# Side-chain substitutions in a minibinder against SppA

The target is the bacterial putative signal peptide peptidase SppA.

Target sequence: MKNLVAGLVPKRFRKDKTIIPVVRLAGTIMASGSPGRRNLNLASAAPALEKAFSIKQAPCVAISLNSPGGSPVQSRLIYQRIRALAEEKQKKVLIFVEDVAASGGYMIALAGDEIFVDPTSIVGSIGVVSGGFGFTEMIGKIGVERRVYTSGENKVMLDPFQPEKEKDVEFLKDLQNEIHQVFIQMVKDRRGAKLADDPDLFSGLFWSGNGGVERGLVDGIGDMRATLKGRYGDKVELKLVTGPTNFLGRKLPGVVAGGFNGAEIAAGFASGLAETAEERALWARYGL

Starting binder sequence: GIRELLDRIKEIKDDADLASEAVKLQFQAFFLIVQKNDQEAADELLKLEFDVYDKHKDEEIQDRVEILFHMAGQNPATRPAFIKHAEEYLSS

Predicted complex (target, then binder):
């Protein structure tokens, strides 16, 4: 009985529906972003996460995840922010993987108290990332001119990746091995006894969603809407929570331009061109 | 199998109403190609990924194919095909 009246729960607090905040985390994980570009990093993810976890009546926070990985630091920062919010606000986190949660994407998935996938999702890739040093030749072939101004003699050198020889290759391998050990420990800490005894678990292999379930990397097959309806009833409402949006409701990068003026527009344009060229270099680094 | 997936992707790759399905099938083909280390199928898949990327400018489709590009570059089974087709795409 809610009131000092011994009988009944008060009607004004009875809820006929449950609202679940949903945050979508998608794309390659990269520290830098550009205006109007959707990069996954802590800065771009944090506002939506903080808003979602602030909904007191919500029994959980749902995260829709679609990421192949990227920056290990940014992946871990997003993971840590989700865990910190979940502990502070005392909320469960349900992760729903779309096409992929691999490498740094799987690091983010580990923030979940439960992780659901499609049978055909791709999960895992818990291994040593060796791509950076192996692609020096391709990066060197990327020729993208950047313009900072509409006039004057300004040159922008676009070669974000400088090749160094054998010593830097060994250094990068050692660093990657250290990062790999951090990753392995994250998996063991979050999955614990759920993990299968599979010698290839930390080898960098991909698995299907079904393979991920079999290995304890994820908790089960589940569509977000169906799973949440099954858990909270057919009247559950999913509320997509976004960070700051532009005039058309599109997600803004983590840095919000307060207004448009000549200096801010020029700086944003120059930064956006540089980051766009770097993103194209990243995606085309192996094929120009 | 892989052949059936690639044939279906080829059939629907230019249809805007089926672009999302084409990408879904590309993820499935990618998984099997990597599992079997099928270099010839990798070449076909990457060509089809760039075809879909060039044809369909919808933000959702672009984002999902860029995920495929990232995965292809990181995996030895698909990396040579990715490099080849990215060079062709950038030079056109």
């Amino acid at each position: 009985m809610k009131n000092l009246v011994a009988g009944l729960v008060p009607k004004r607090f009875r809820k006929d529906k449950t609202i679940i905040p949903v945050v979508r985390l998608a794309g390659t994980i990269m520290a830098s972003g550009s205006p109007g570009r959707r990069n996954l990093n802590l800065a771009s993810a944090a506002p939506a996460l903080e808003k979602a976890f602030s909904i007191k009546q919500a029994p959980c926070v749902a995260i829709s995840l679609n990421s192949p990985g990227g920056s290990p630091v940014q992946s871990r920062l997003i993971y840590q922010r989700i865990r910190a919010l979940a502990e502070e606000k005392q909320k469960k986190v349900l992760i729903f993987v779309e096409d992929v949660a691999a490498s740094g994407g799987y690091m983010i998935a580990l923030a979940g108290d439960e992780i659901f996938v499609d049978p055909t999702s791709i999960v895992g890739s818990i291994g040593v990332v060796s791509g950076g040093f192996g692609f020096t030749e391709m990066i060197g072939k990327i020729g993208v001119e950047r313009r900072v101004y509409t006039s004057g003699e300004n040159k922008v050198m676009l070669d974000p990746f400088q090749p160094e020889k054998e010593k830097d290759v060994e250094f990068l391998k050692d660093l990657q091995n250290e990062i790999h050990q951090v990753f392995i420990q994250m998996v063991k800490d979050r999955r614990g006894a759920k993990l299968a005894d599979d010698p290839d678990l930390f080898s960098g292999l991909f698995w299907s969603g079904n393979g991920g379930v079999e290995r304890g990397l994820v908790d089960g097959i589940g569509d977000m809407r169906a799973t949440l309806k099954g858990r909270y009833g057919d009247k559950v409402e999913l509320k997509l929570v976004t960070g700051p949006t532009n005039f058309l409701g599109r997600k803004l990068p983590g840095v919000v331009a307060g207004g448009f003026n000549g200096a801010e527009i020029a700086a944003g344009f120059a930064s956006g061109l540089a980051e766009t060229a770097e993103e194209r270099a990243l995606w085309a680094r192996y094929g120009l | 199998g892989i052949r059936e997936l690639l044939d279906r992707i080829k059939e629907i790759k230019d249809d805007a109403d089926l672009a999302s399905e084409a990408v879904k099938l590309q993820f499935q083909a990618f998984f099997l190609i990597v599992q079997k280390n099928d270099q010839e199928a990798a070449d076909e898949l990457l060509k089809l990924e760039f075809d879909v990327y060039d044809k369909h400018k919808d933000e959702e489709i672009q984002d999902r194919v860029e995920i495929l590009f990232h995965m292809a570059g990181q995996n030895p089974a698909t990396r040579p095909a990715f490099i080849k087709h990215a060079e062709e795409y950038l030079s056109s």

All structures and changes in binding described here are computed predictions, not measurements.

## Helices 2 and 4 and their surroundings

Round 1 substitutes F to I at position 27 of the binder, and predicted affinity decreases sharply. F27, in helix 2, rests against target D99 and V100, whereas the variant cannot be placed reliably on SppA. The smaller, branched isoleucine probably cannot reproduce the ring's packing. The starting sequence remains the working design.

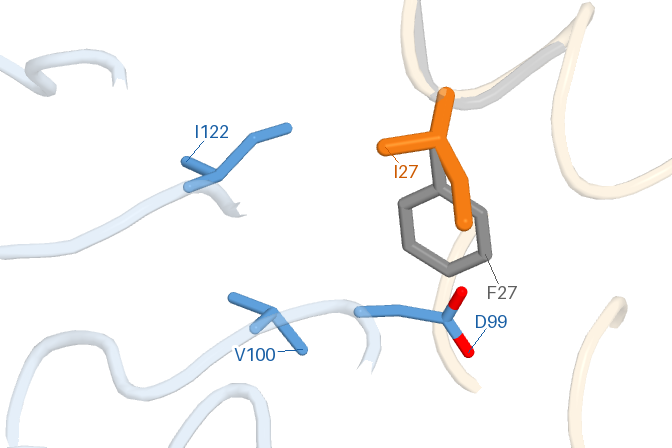
F to I at position 27, overlaid on the earlier pose beside target D99, V100 and I122, with the old side chain gray, the new one orange and target residues blue. In every panel, a dashed line is a polar contact in that particular model; the discussion ignores those that don't recur across predictions.

Round 2 combines K to R at position 24 with L to A at position 90, and the pair is predicted to be advantageous. The arginine, in helix 2, grazes target T120 where lysine has no stable contact; position 90, in helix 5, has none before or after. The binder shifts, and its E60 gains a salt bridge to target R24 while approaching the like-charged target E98. Neither substitution can be credited alone, and both enter the working design.

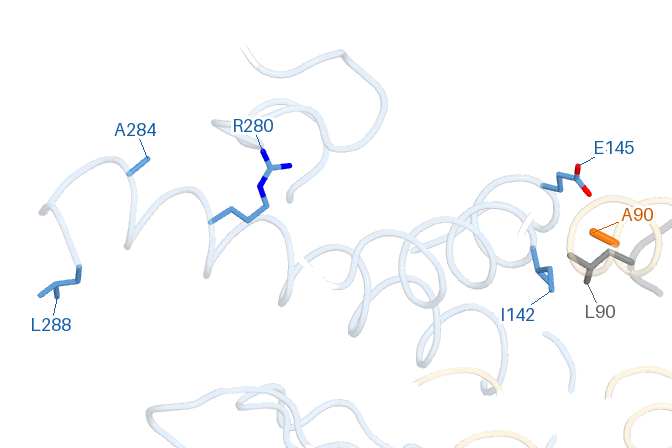
L to A at position 90, with target I142, E145, R280, A284 and L288.

Round 3 introduces I to M at position 67 and A to V at position 77. Predicted affinity is lower. In helix 4, I67 lies against target G27, N66 and P68, and methionine keeps only N66 and P68. Loop position 77 stays unengaged. The binder also moves, breaking the salt bridges from its E59 and E60 to target R38 and R24, which may contribute to the loss. Neither substitution is kept.

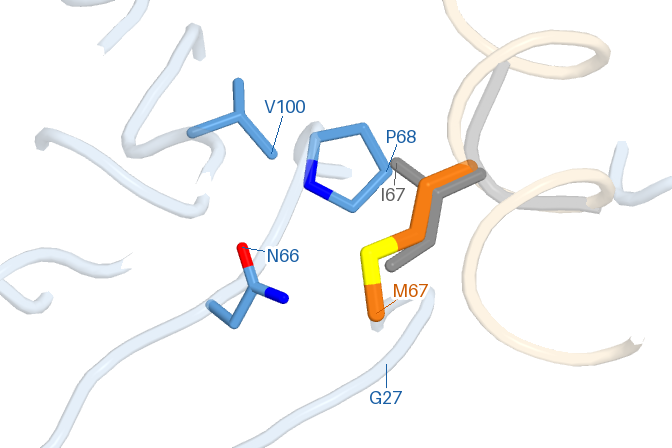
I to M at position 67, with target G27, N66, P68 and V100.

In round 4, F to P at position 27 together with M to D at position 71 is predicted to be severely damaging. Binder F27 and M71 both cover target V100 and I122, with M71 also reaching P68 and F206, and the variant has no dependable bound model. Proline may distort helix 2, and aspartate would bring charge to a nonpolar patch. Either could suffice, and both are discarded.

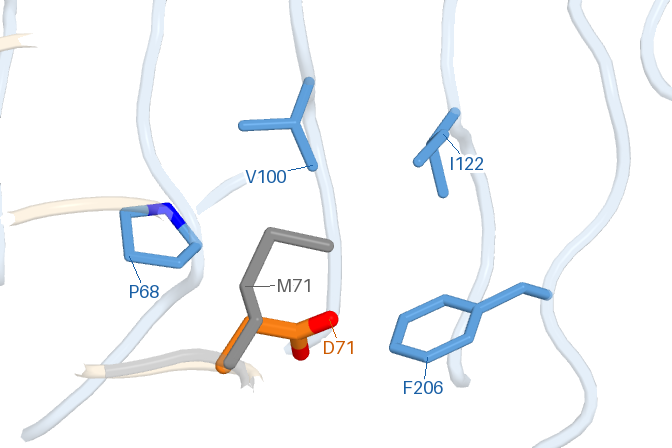
M to D at position 71, overlaid on the earlier pose, with target P68, V100, I122 and F206.

## Salt bridges and the interface rim

Round 5 makes the substitutions E to G at position 59 and N to G at position 75, and predicted affinity decreases. The binder loses the salt bridge and packing between its E59 and target R38, as well as a light contact between its loop residue N75 and target F206. Glycine may also loosen helix 4. The working design is unchanged.

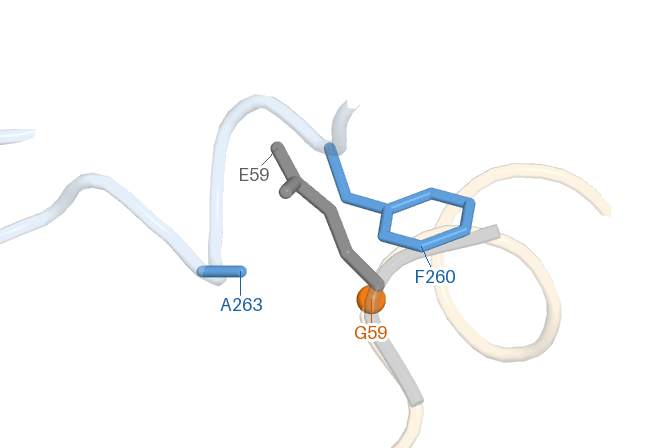
E to G at position 59, with the old binder overlaid on the new pose beside target F260 and A263.

With Q to L at position 35 and A to I at position 86, round 6 gives lower predicted affinity. I86, in helix 5, gains packing against target A266, but position 35 gives up a marginal contact with target F206. In the shifted pose, binder M71 also leaves F206 and binder E60 loses its salt bridge. These losses seem to outweigh the gain, and the pair is dropped.

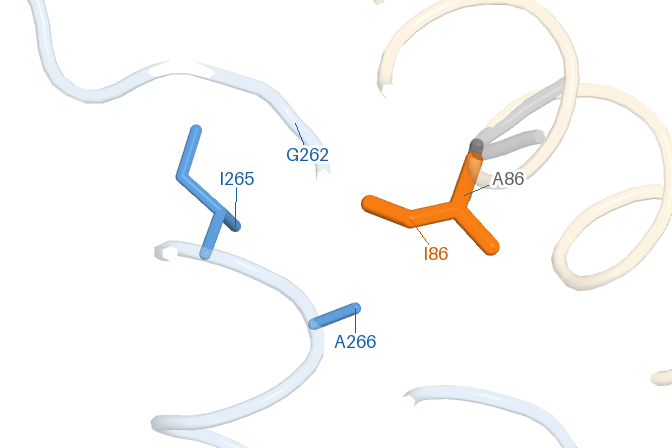
A to I at position 86, with the old binder overlaid on the new pose beside target G262, I265 and A266.

Round 7 tests R to H at position 64 alone, and predicted affinity is far lower. R64, in helix 4, forms a salt bridge with target D99; with histidine, no reliable complex emerges. Histidine is shorter and mostly uncharged, so the site probably depends on arginine's reach and positive charge. R64 stays.

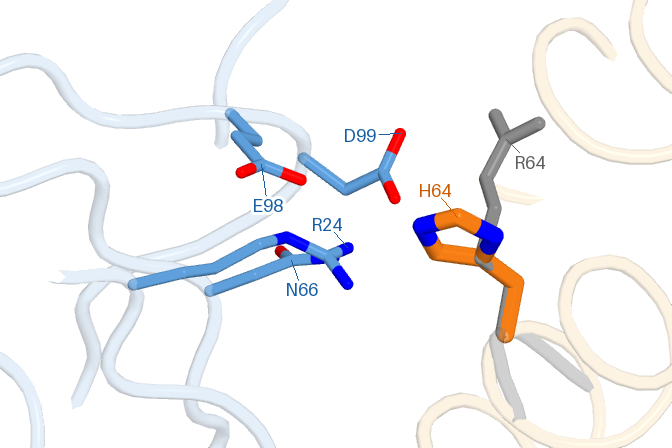
R to H at position 64, overlaid on the earlier pose, with target R24, N66, E98 and D99.

## The target surfaces around P68 and F206

In round 8, H to Y at position 70 increases predicted affinity. Both residues lie against target T28 and P68, although only histidine forms a hydrogen bond to T28. The larger ring may fit this loop surface better in the adjusted pose, but the contacts alone do not explain the gain. Y70 joins the working design.

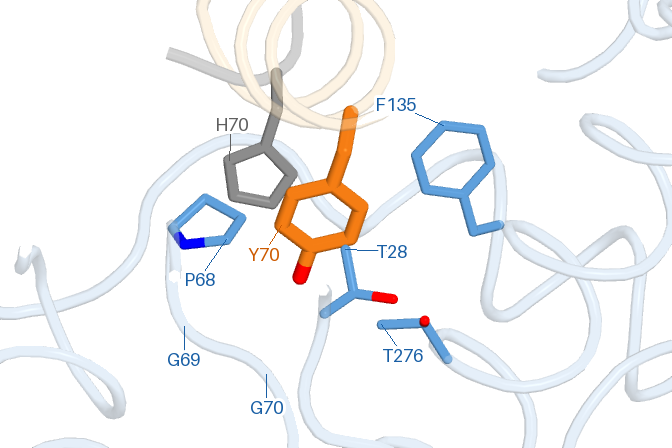
H to Y at position 70, with target T28, P68, G69 and G70.

Round 9 pairs F to W at position 31 with F to L at position 50, a combination predicted to be strongly damaging. F31, in helix 2, contacts target I122, F206, W207 and S208, and tryptophan loses S208. Position 50, in helix 3, no longer brushes target I265, and binder Y89 separates from target G262. The bulky indole may push the binder out of place, though its effect is not isolated. Neither change is retained.

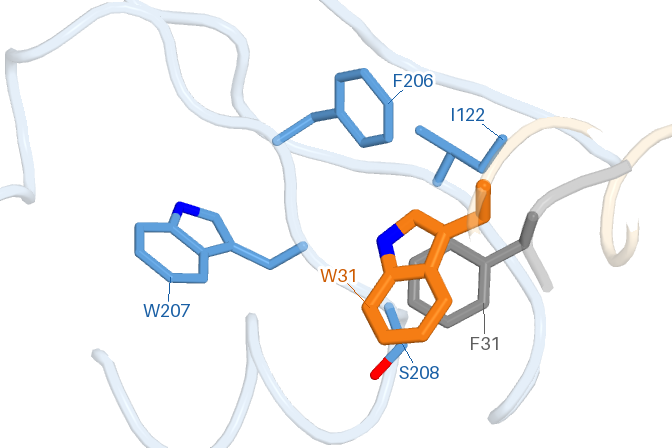
F to W at position 31, with target I122, F206, W207 and S208.

## The target segment from F260 to F269

Round 10 brings K to Q at position 57 and E to L at position 66, and predicted affinity decreases. The binder's loop residue Q57 gains a faint contact with target I265, while its position 66 trades a salt bridge with target R37 for packing against F269. Binder M71 also loses target F206. The new contacts apparently do not compensate, so the working design stands.

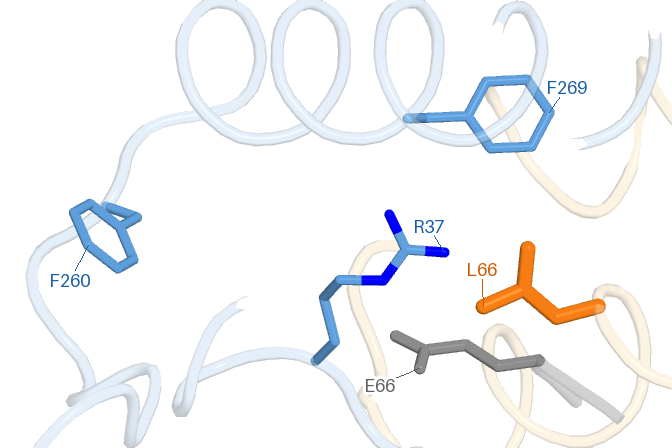
E to L at position 66, with target R37, F260 and F269.

Round 11 alters helix 5 through A to F at position 86 and Y to W at position 89. The pair is predicted to be damaging. Binder A86 lightly touches target A266, and Y89 lies across target N261, G262 and I265, but neither replacement holds a stable contact. The added bulk seems to fit this segment poorly and is not carried forward.

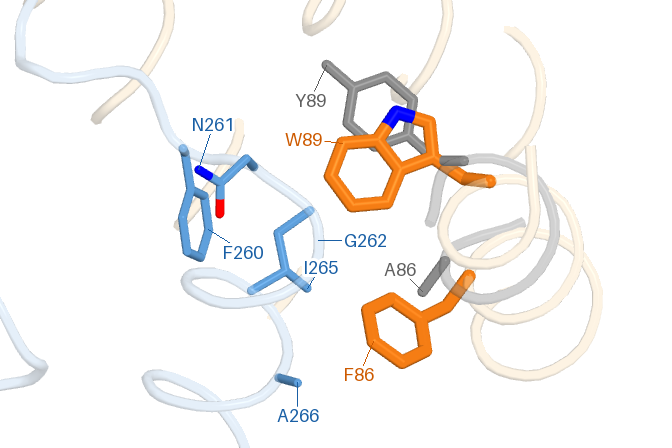
Y to W at position 89 and A to F at position 86, with target N261, G262, I265 and A266.

## The central patch and its flanking loops

For round 12, with F to L at position 31 and Y to F at position 53, predicted affinity is higher. L31 preserves the contacts with target I122, F206, W207 and S208, while position 53, in helix 3, loosens its contact with target F260. Leucine may let helix 2 settle more comfortably as the pose shifts, but neither residue gains a partner and their effects cannot be separated. Both are adopted.

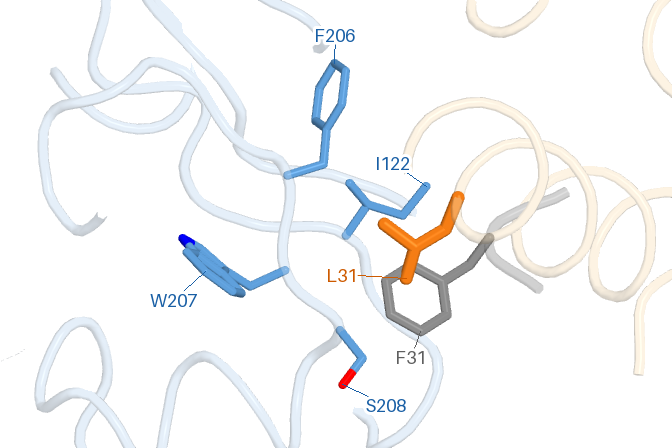
F to L at position 31, with target I122, F206, W207 and S208.

In round 13, F to S at position 53 and D to E at position 63 are predicted to be tolerated, with little net change. Serine replaces a slight contact with target F260 by packing against target A263 and hydrogen bonding to its backbone. The salt bridge from position 63 moves from target R38 to target R24, and binder Q62 and F69 gain contacts along the F260 segment. This appears to be an equivalent arrangement, and the working design is left as it is.

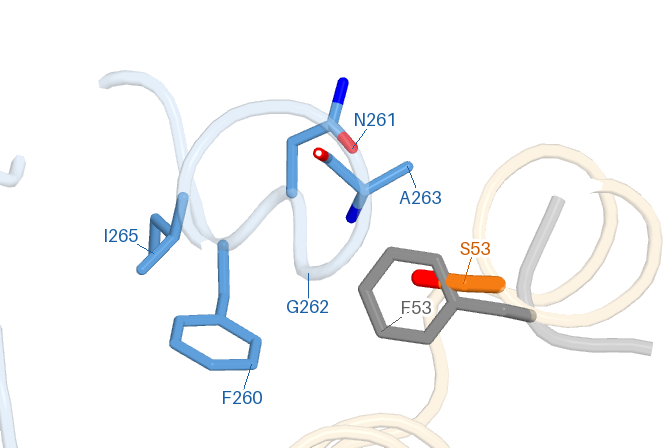
F to S at position 53, with target F260, G262 and A263.

Round 14 tries Y to F at position 70 with P to N at position 76, and predicted affinity is essentially unchanged. Either ring covers target T28, P68 and G69, suggesting that the hydroxyl matters little. In the binder's loop, N76 just reaches target S130 and G131, where proline makes no lasting contact. The working design keeps Y70 and P76.

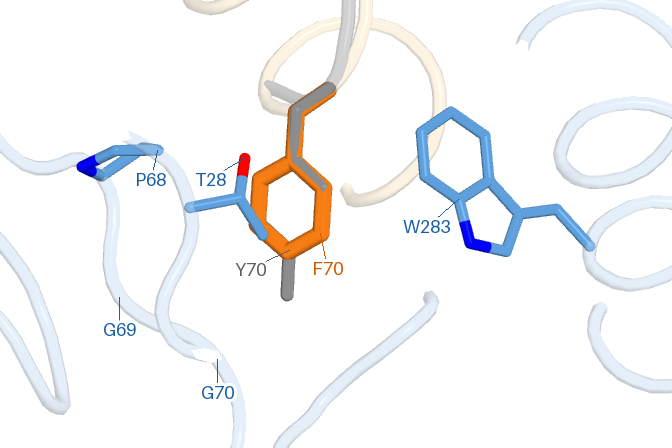
Y to F at position 70, with the old binder overlaid on the new pose beside target T28, P68 and G69.

Round 15 couples L to Q at position 31 with Y to H at position 89, and predicted affinity decreases. H89 turns a weak contact with target G262 into packing and a backbone hydrogen bond. However, Q31 loses target I122 and W207, and binder M71 loses target F206. A polar amide probably suits this largely hydrophobic patch less well than leucine. Both substitutions are set aside.

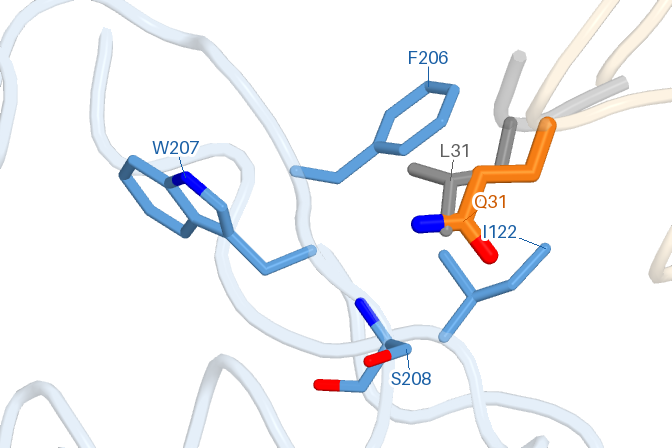
L to Q at position 31, with target I122, F206, W207 and S208.

Round 16 applies L to F at position 31 and E to A at position 66. Predicted affinity is much lower. Phenylalanine meets the same target residues as leucine, while alanine loses the packing of binder E66 against target F260, and the pose shifts. Because earlier working designs carry F31, shortening E66 is a plausible contributor, though the reversion may also have a cost. Neither is kept.

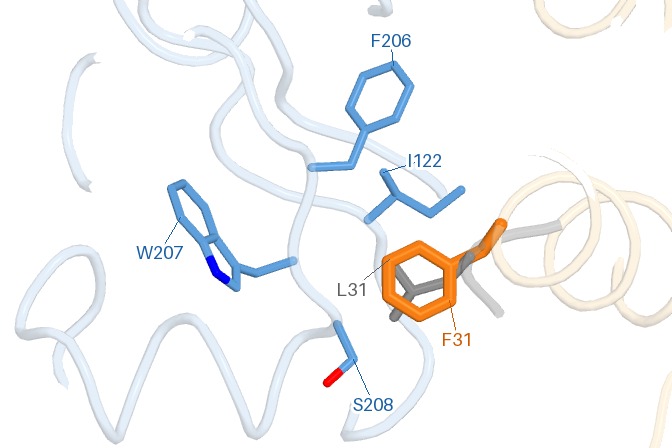
L to F at position 31, with target I122, F206, W207 and S208.

## The interface as a whole

The best design is that of round 12, with a confidently modelled interface and far higher predicted affinity than the start. It carries K to R at position 24, F to L at position 31, Y to F at position 53, H to Y at position 70 and L to A at position 90.

Final binder sequence: GIRELLDRIKEIKDDADLASEAVRLQFQAFLLIVQKNDQEAADELLKLEFDVFDKHKDEEIQDRVEILFYMAGQNPATRPAFIKHAEEYASS

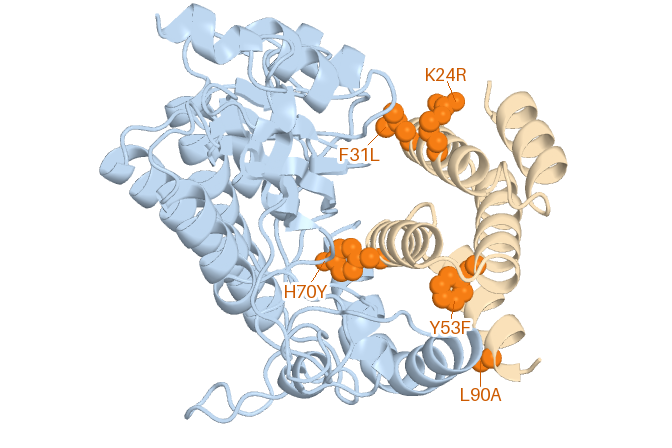
The final complex, with the target pale blue, the binder pale orange and side chains that differ from the start as orange spheres.

The predictions favor a nonpolar face on binder helices 2 and 4. It comprises phenylalanine at 27 against target D99, V100 and I122, a moderately sized hydrophobic residue at 31 against target I122 and F206 to S208, isoleucine at 67 against target N66 and P68, and methionine at 71 spanning target P68 and F206. At binder position 70, they favor a tyrosine or phenylalanine ring over target T28, P68 and G69.

Around this face, they favor arginine at 64 paired with target D99, an acidic residue at 63 near a target arginine, and glutamate at 66 beside target F260. Isoleucine at 27 and histidine at 64 are each strongly disfavored. With less certainty, since the evidence comes from paired substitutions, the predictions also argue against proline at 27, negative charge at 71, tryptophan or glutamine at 31, glycine at 59 and added bulk at 86 and 89.